Client: Which surface of the target does this antibody Fv cover? The target is a GYD domain-containing protein from Streptomyces.

Target: MGKWIVVAQYGKGETYFTEVLRRLTGTRDEALEALRAATLTYGAPMREKWREVYRFPGGDSYLVIVKGAVSLTEYRIGIAEKVWDSNDPAVAKAVDASEGTYQDTPPAG

Starting Fv: VH: QVQLVQSGAEVKKPGASVKVSCKASGYTFLRSNMNWVRQAPGQGLEWMGEIRISDGKTYYDEKFQGRVTMTRDTSISTAYMELSRLRSDDTAVYYCAREIFTRESDTTYWGQGTTVTVSS VL: DIQMTQSPSFLSASVGDRVTITCRASQSEKSEAAWYQQKPEKAPKRLIYKYSNLDSGVPSRFSGSGSGTEFTLTISSLQPEDFATYYCQQESDEGDTFGQGTKLEIK

Folding the sequences together gives this model.
């Protein structure tokens, strides 16, 4: 269990934007499900003509290309886990407690 | 080849409703937006609105808000336009038109038109 | 709530002539333009999109130009099959608007 955000990053003109789409507490798989759901709907213009969704290697972020009637916009959407919060020491403690039991390698079959 | 075939001509009384169908064949129905355009006798083209086929989301021209409903049935590759509270100035030929956009091209396909006559 | 004015409304010309049809829109922010040809008893056919791009299969004698609130369709040398009604269209994220049309007839 962890604290996750789904985040979109995009440019508009010469400005770069970062937007947190969702905050959730859950497993990485639950965060990935929220991510996949966001790629299907985020950034939809009023008259969306088509959408293309590409998954980056690793599977934790996506490129989303959306065509409106006259617009074409590209978004990078991904997940991130909160590992520190100065106002909530339990976040770091939860990460520390799982350190000896948390594994970065895929489970053995 | 993409083909759009519309339902047949209709005669209606003022105050009634009409529902025109537009059946698509050929290319993938789900990857298109369907537009509806009408043309009164001797007059020009008038855009009514569009429906995104994949999820049914619609956008209507302000002139038709509250009277027009666009729907689709993906199981039979058919889009519908319903116009309610008909008046004599709704007499027109009604067209469905499909836009196909890719990164390299776009094209449009039109149905043959459906004549709707509103008279007392 | 875009207004479109197309001129002329009616044009009489001979085969081989060069003709120009003009559209003016009340606004053009975040918009694009197209041109359509319609023959009697037929559905419209798009000729030009994004002001100047020729649609697939459209002869090179058709060309579009302009931007913003004023744009034109030019036919460089009229052919017998070009006698029709022509419509401009402005496309935007808020909807589409057609001009009132230009009827092009044989002189």
């Amino acid at each position: 269990m962890g604290k996750w955000i789904v985040v979109a990053q995009y440019g508009k003109g010469e400005t770069y934007f970062t937007e947190v789409l969702r905050r959730l507490t859950g497993t990485r798989d639950e965060a990935l499900e929220a991510l996949r759901a966001a790629t299907l709907t985020y950034g939809a213009p009023m008259r969306e003509k088509w959408r293309e969704v590409y998954r980056f290697p690793g599977g934790d972020s996506y490129l989303v290309i959306v065509k409106g009637a006259v617009s074409l916009t590209e978004y990078r959407i991904g997940i991130a886990e909160k590992v520190w919060d100065s106002n909530d020491p339990a976040v770091a403690k939860a990460v520390d407690a799982s350190e000896g039991t948390y594994q970065d390698t895929p489970p053995a079959g | 080849q993409v083909q759009l075939v519309q339902s047949g001509a209709e005669v209606k009384k003022p105050g009634a409703s009409v529902k025109v169908s537009c059946k698509a064949s050929g290319y993938t129905f789900l990857r298109s937006n369907m537009n509806w355009v009408r043309q009164a006798p001797g007059q020009g083209l008038e855009w009514m609105g569009e429906i995104r086929i994949s999820d049914g989301k619609t956008y209507y021209d302000e002139k038709f808000q509250g009277r027009v409903t666009m729907t689709r049935d993906t199981s039979i590759s058919t889009a519908y336009m319903e116009l309610s509270r008909l008046r004599s100035d709704d007499t027109a030929v009604y067209y469905c038109a499909r836009e196909i956009f890719t990164r390299e091209s776009d094209t449009t396909y039109w149905g043959q038109g459906t004549t709707v006559t509103v008279s007392s | 709530d875009i207004q479109m004015t197309q001129s002329p409304s009616f044009l009489s010309a001979s085969v081989g002539d060069r003709v120009t049809i003009t559209c003016r829109a009340s606004q053009s922010e975040k918009s694009e333009a197209a041109w359509y040809q319609q023959k009697p008893e037929k559905a419209p056919k798009r000729l030009i999109y994004k002001y100047s791009n020729l649609d697939s299969g459209v002869p090179s004698r058709f060309s579009g130009s302009g931007s913003g609130t004023e744009f034109t369709l030019t036919i460089s040398s009229l052919q017998p099959e070009d006698f029709a009604t022509y419509y401009c269209q402005q496309e935007s994220d808020e909807g589409d608007t057609f001009g009132q049309g230009t009827k092009l007839e044989i002189k």

Consultant: It covers a patch of strands and loops, mainly the charged stretch from Met46 to Glu52, plus Val70. The structures are modeled, so read every effect on binding as a prediction. Numbering is sequential along each chain; binder residues are labeled heavy or light, and the rest are the target's.

Client: What happens with heavy E50Y and light D96W?

Consultant: Heavy Glu50 forms salt bridges with Arg47 and Lys49, and light Asp96 with Arg47. The pair scores about level with the start, which remains the baseline, the design to beat. The variant cannot be placed reliably, so how the aromatic rings fit is unknown.

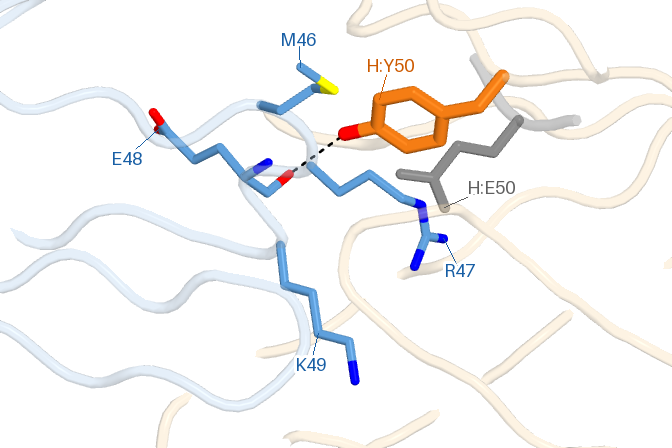
Heavy E50Y is shown near Arg47 and Lys49, with the old side chain gray, the new one orange and target residues blue. Here and below, any dashes link polar atoms that lie close in one sampled model; only those that persist from model to model count as bonds in the text.

Client: And light K30E with light G95Q?

Consultant: Light Lys30 only grazes Val70, as light Gly95 does Arg47. Computed binding goes up, and both swaps enter the baseline. Light Gln95 hydrogen-bonds to Arg47 through its backbone, while light Glu30 stays peripheral. Light Glu91 gains contacts with Arg47 and Val70, and light Asp93 with Gly68. The loop may sit more snugly, though neither swap can take sole credit.

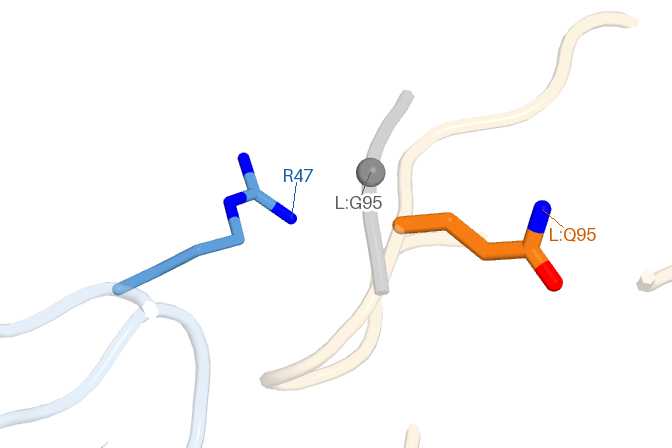
Light G95Q is shown beside target Arg47.

Client: What about heavy R52W and light E30W?

Consultant: Heavy Arg52 holds Glu48 by a salt bridge and a hydrogen bond to its backbone; light Glu30 skims Val70. This design scores far below the baseline. No dependable structure emerges, but tryptophan cannot supply that salt bridge, and either bulky ring might crowd the interface.

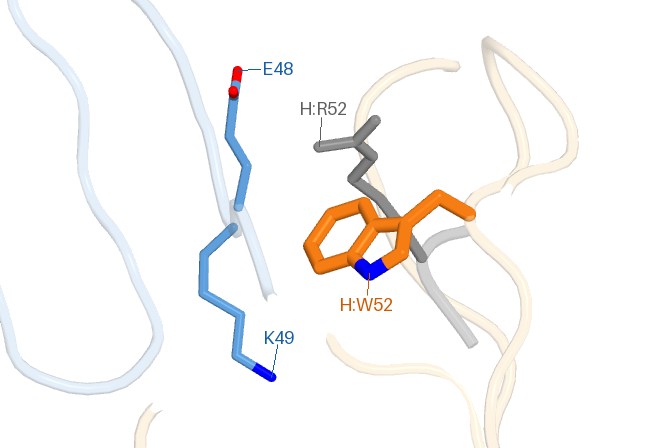
Heavy R52W appears with target Glu48 and Lys49.

Client: How do heavy S54A and light E91I fare?

Consultant: Heavy Ser54 has no lasting contact, while light Glu91 pairs with Arg47 and rests against Ala69 and Val70. Computed binding hardly moves, so the baseline stands. Heavy Ala54 stays unengaged and light Ile91 keeps Val70, where nonpolar packing may offset the lost salt bridge.

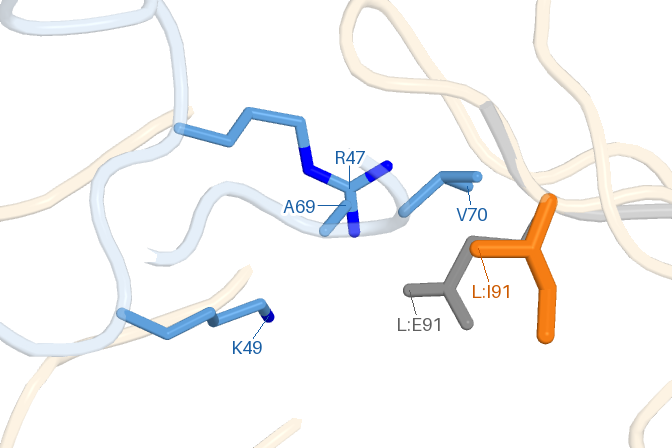
Light E91I is drawn among target Arg47, Lys49, Ala69 and Val70.

Client: And heavy T107D with heavy T108Y?

Consultant: Neither threonine steadily engages the target. The pair scores alongside the baseline and is not kept. The replacements find no partners either, which probably explains the indifference.

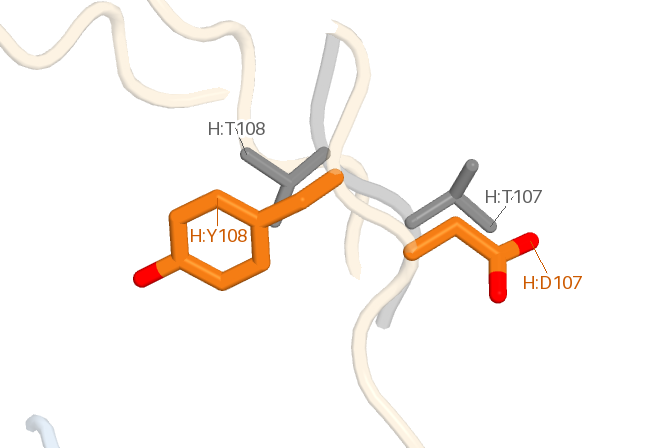
Heavy T107D and T108Y are shown with no target residue close enough to draw.

Client: What does heavy R31N do?

Consultant: Heavy Arg31 lies against Trp50 and forms a salt bridge with Glu52. The variant is predicted to bind worse, so arginine stays. Heavy Asn31 makes no steady contact, and light Glu91 loses Val70. A shorter, neutral side chain presumably lacks the reach and charge that Glu52 favors.

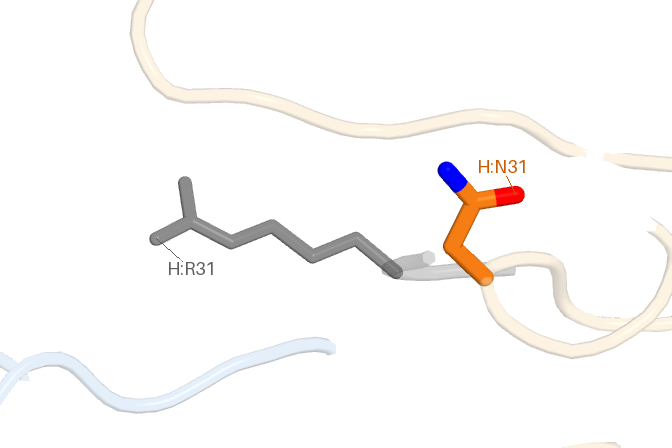
Heavy R31N is shown with the old binder overlaid on the new pose and no target residue in drawing range.

Client: How about heavy R103D and light E30D?

Consultant: In this baseline heavy Arg103 leans on Trp50, and light Glu30 brushes Val70. Computed binding is essentially unchanged, and neither swap carries forward. Heavy Asp103 lets go of the target while light Asp30 still brushes Val70, suggesting that this Trp50 contact is dispensable.

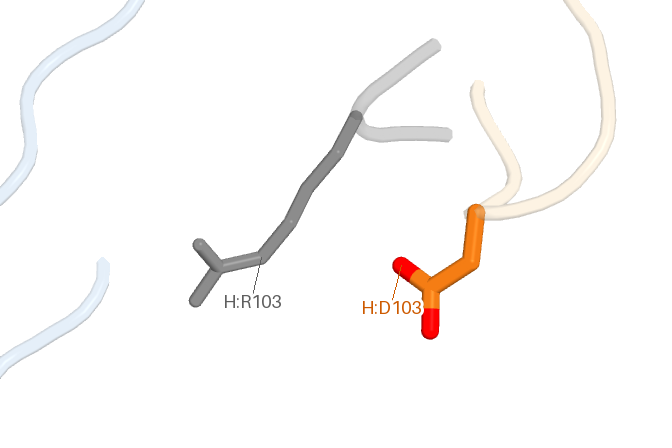
Heavy R103D appears with the old binder overlaid on the new pose and no target residue near enough to draw.

Client: What comes of heavy N33I and light S92T?

Consultant: Heavy Asn33 scarcely reaches Lys49, and the backbone of light Ser92 hydrogen-bonds to Arg47. Together the swaps score above the baseline and join it. Light Thr92 preserves that bond, heavy Ile33 packs against Lys49, and heavy Glu50 adds packing with Arg47. Isoleucine may suit lysine's hydrocarbon stem, and branched threonine may steady its loop, but their effects are not separated.

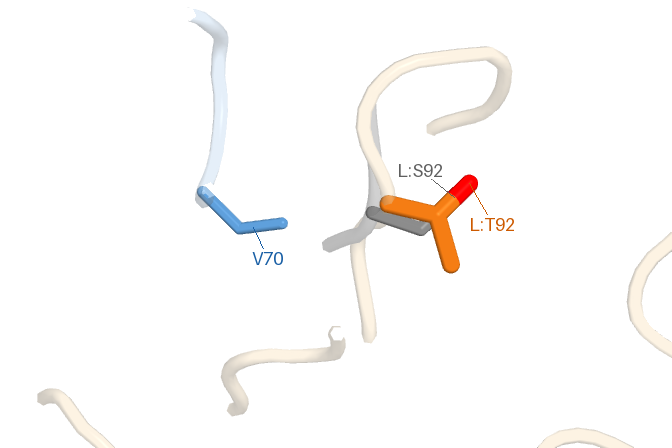
Light S92T is shown near target Val70.

Client: And heavy I33N with light Q95G?

Consultant: Both restore starting residues, replacing heavy Ile33 on Lys49 and light Gln95, whose backbone bonds to Arg47. Computed binding goes down sharply, so the baseline holds. Light Gly95 retains the bond, but heavy Asn33 merely grazes Met46 and Arg47. Heavy Trp47 loses Arg47, heavy Glu50 loses its Lys49 bridge, and heavy Arg52 trades the backbone of Glu48 for that of Pro45. The pair seems to shift how the heavy chain sits.

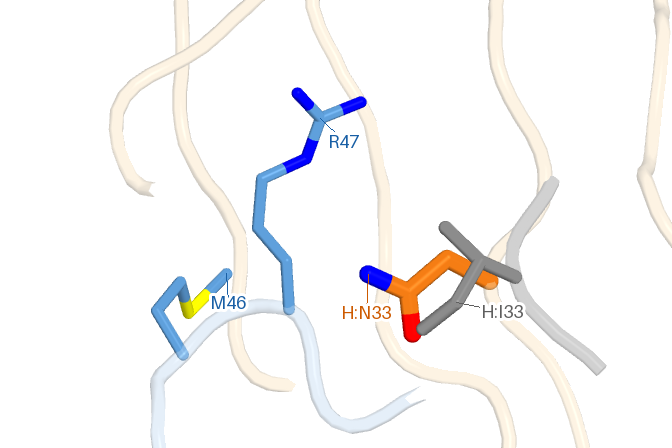
Heavy I33N is drawn with target Met46 and Arg47, the old binder overlaid on the new pose.

Client: What about heavy R52K and heavy R103E?

Consultant: Heavy Arg52 grips the side chain and backbone of Glu48; heavy Arg103 now bridges to Glu52 as well as touching Trp50. The variant is predicted to bind about equally well and is set aside. Heavy Lys52 only skims the target, heavy Glu103 disengages, and light Glu91 gains packing with Arg47 and Ala69. Apparently neither arginine is essential, so losing the Glu48 bridge is unlikely to explain the double-tryptophan round by itself.

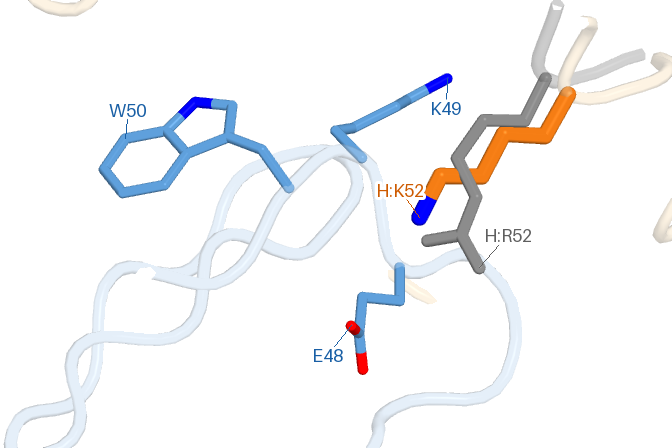
Heavy R52K appears beside target Glu48, Lys49 and Trp50.

Client: How do light D93Y and light E94L compare?

Consultant: Light Asp93 touches Pro45 and Gly68 and hydrogen-bonds to the backbone of Ala69, Val70 and Ser71, plus the Ser71 side chain. Light Glu94 hardly meets Met46 and Arg47. The pair scores below the baseline and is dropped. Light Leu94 settles against Met46, but light Tyr93 makes only glancing contacts, and among other shifts heavy Arg103 loses its Glu52 bridge. The likeliest cost is removing a small carboxylate that gathers hydrogen bonds from the target loop.

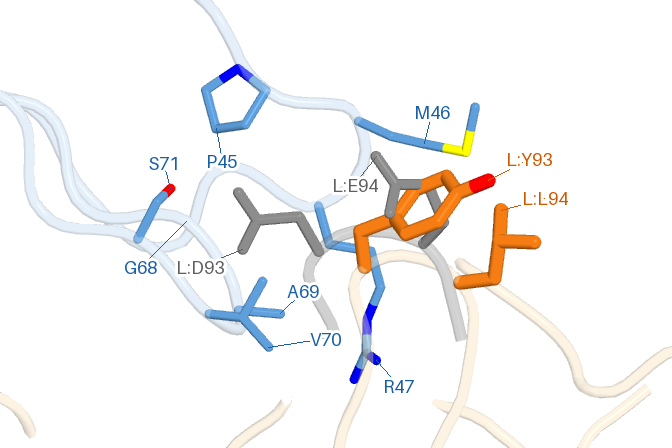
Light D93Y and E94L are shown with target Pro45 to Arg47 and Gly68 to Ser71.

Client: And heavy F101E with light E91I?

Consultant: Heavy Phe101 rests on Lys49 and Trp50, and light Glu91 pairs with Arg47. This design is predicted to bind better and becomes the baseline. Heavy Glu101 keeps both contacts and forms a salt bridge with Lys67, as does light Glu32, while light Ile91 covers Val70. A few contacts lapse, including heavy Ile33 on Lys49. Pairing with Lys67 plausibly helps, but light E91I may contribute too, since its earlier neutral round had a different partner and baseline.

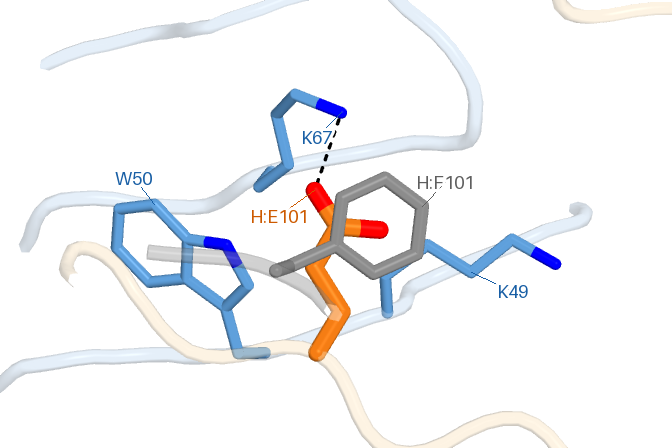
Heavy F101E is drawn with target Lys49, Trp50 and Lys67.

Client: What follows from heavy T102I and light Q95W?

Consultant: Heavy Thr102 just brushes Trp50, and light Gln95 now only brushes Arg47. Computed binding stays about even, leaving the baseline in place. Heavy Ile102 has no stable contact, and light Trp95 bonds to Arg47 through its backbone, as glycine and glutamine can. Other changes may cancel: light Glu29 gains a bridge to Lys12, for instance, while light Glu32 loses Lys67.

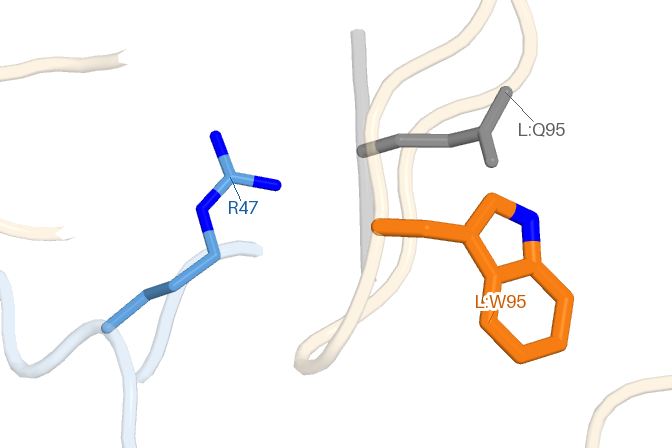
Light Q95W appears next to target Arg47.

Client: What does heavy L30T do?

Consultant: Heavy Leu30 has no consistent target contact. The swap scores above the baseline and is kept. Heavy Thr30 has none either, although heavy Ile33 regains Lys49. An indirect effect on the loop is possible, but the contacts do not settle it.

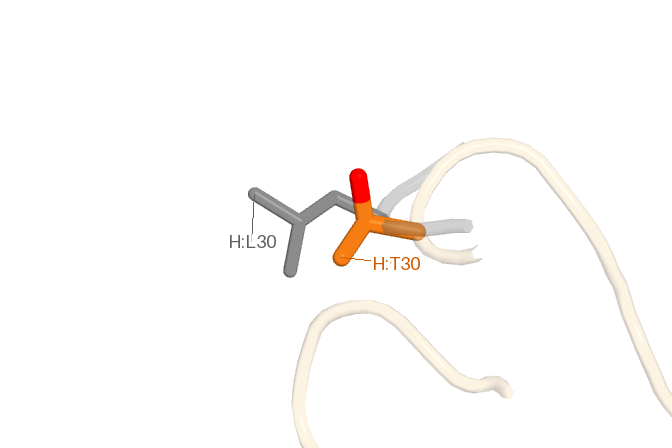
Heavy L30T is shown with no target residue within drawing distance.

Client: And light N53T with light E94Y?

Consultant: Light Asn53 lacks a steady partner, and light Glu94 skims Met46 and Arg47. The pair scores roughly level, so the baseline remains. The new residues repeat that pattern, probably being too peripheral to matter much.

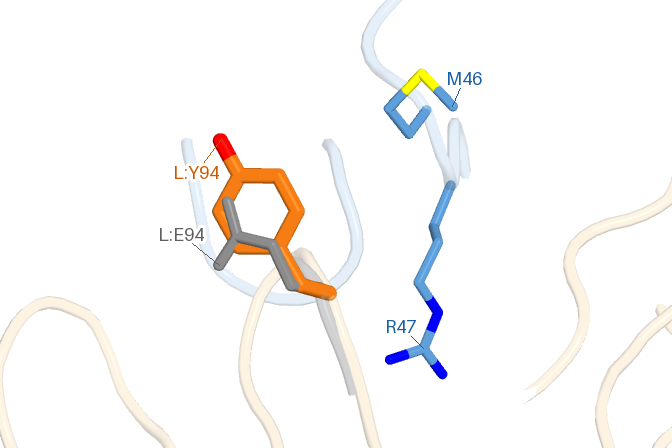
Light E94Y is drawn near target Met46 and Arg47.

Client: Which design is best overall?

Consultant: The one carrying heavy L30T, N33I and F101E with light K30E, E91I, S92T and G95Q. It is predicted to bind far better than the start, with moderate confidence in the modeled interface.

Its sequence: VH: QVQLVQSGAEVKKPGASVKVSCKASGYTFTRSIMNWVRQAPGQGLEWMGEIRISDGKTYYDEKFQGRVTMTRDTSISTAYMELSRLRSDDTAVYYCAREIETRESDTTYWGQGTTVTVSS VL: DIQMTQSPSFLSASVGDRVTITCRASQSEESEAAWYQQKPEKAPKRLIYKYSNLDSGVPSRFSGSGSGTEFTLTISSLQPEDFATYYCQQITDEQDTFGQGTKLEIK

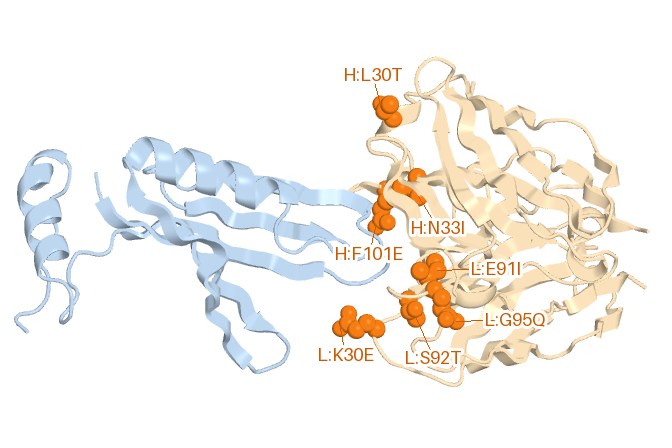
The whole final complex shows the target in pale blue, the binder in pale orange and side chains changed from the start as orange spheres.

Client: So what does this target want from a binder?

Consultant: The predictions favor acids facing its basic residues: heavy Glu50 and light Asp96 at Arg47, heavy Glu50 and Glu99 at Lys49, and heavy Glu101 and light Glu32 at Lys67. Not every bridge looks essential, as the first round suggests. Nonpolar packing surrounds them, with heavy Trp47 and Tyr59 on Arg47, heavy Ile33 on Lys49 and light Ile91 on Val70. The backbone of light Thr92 holds Arg47, and a small hydrogen-bond acceptor at light 93 suits the loop from Ala69 to Ser71.

They also favor arginine at heavy 31 and threonine at heavy 30. Judged only as pairs, the changes to avoid are tryptophans at heavy 52 and light 30, tyrosine and leucine at light 93 and 94, and a return to heavy Asn33 with light Gly95.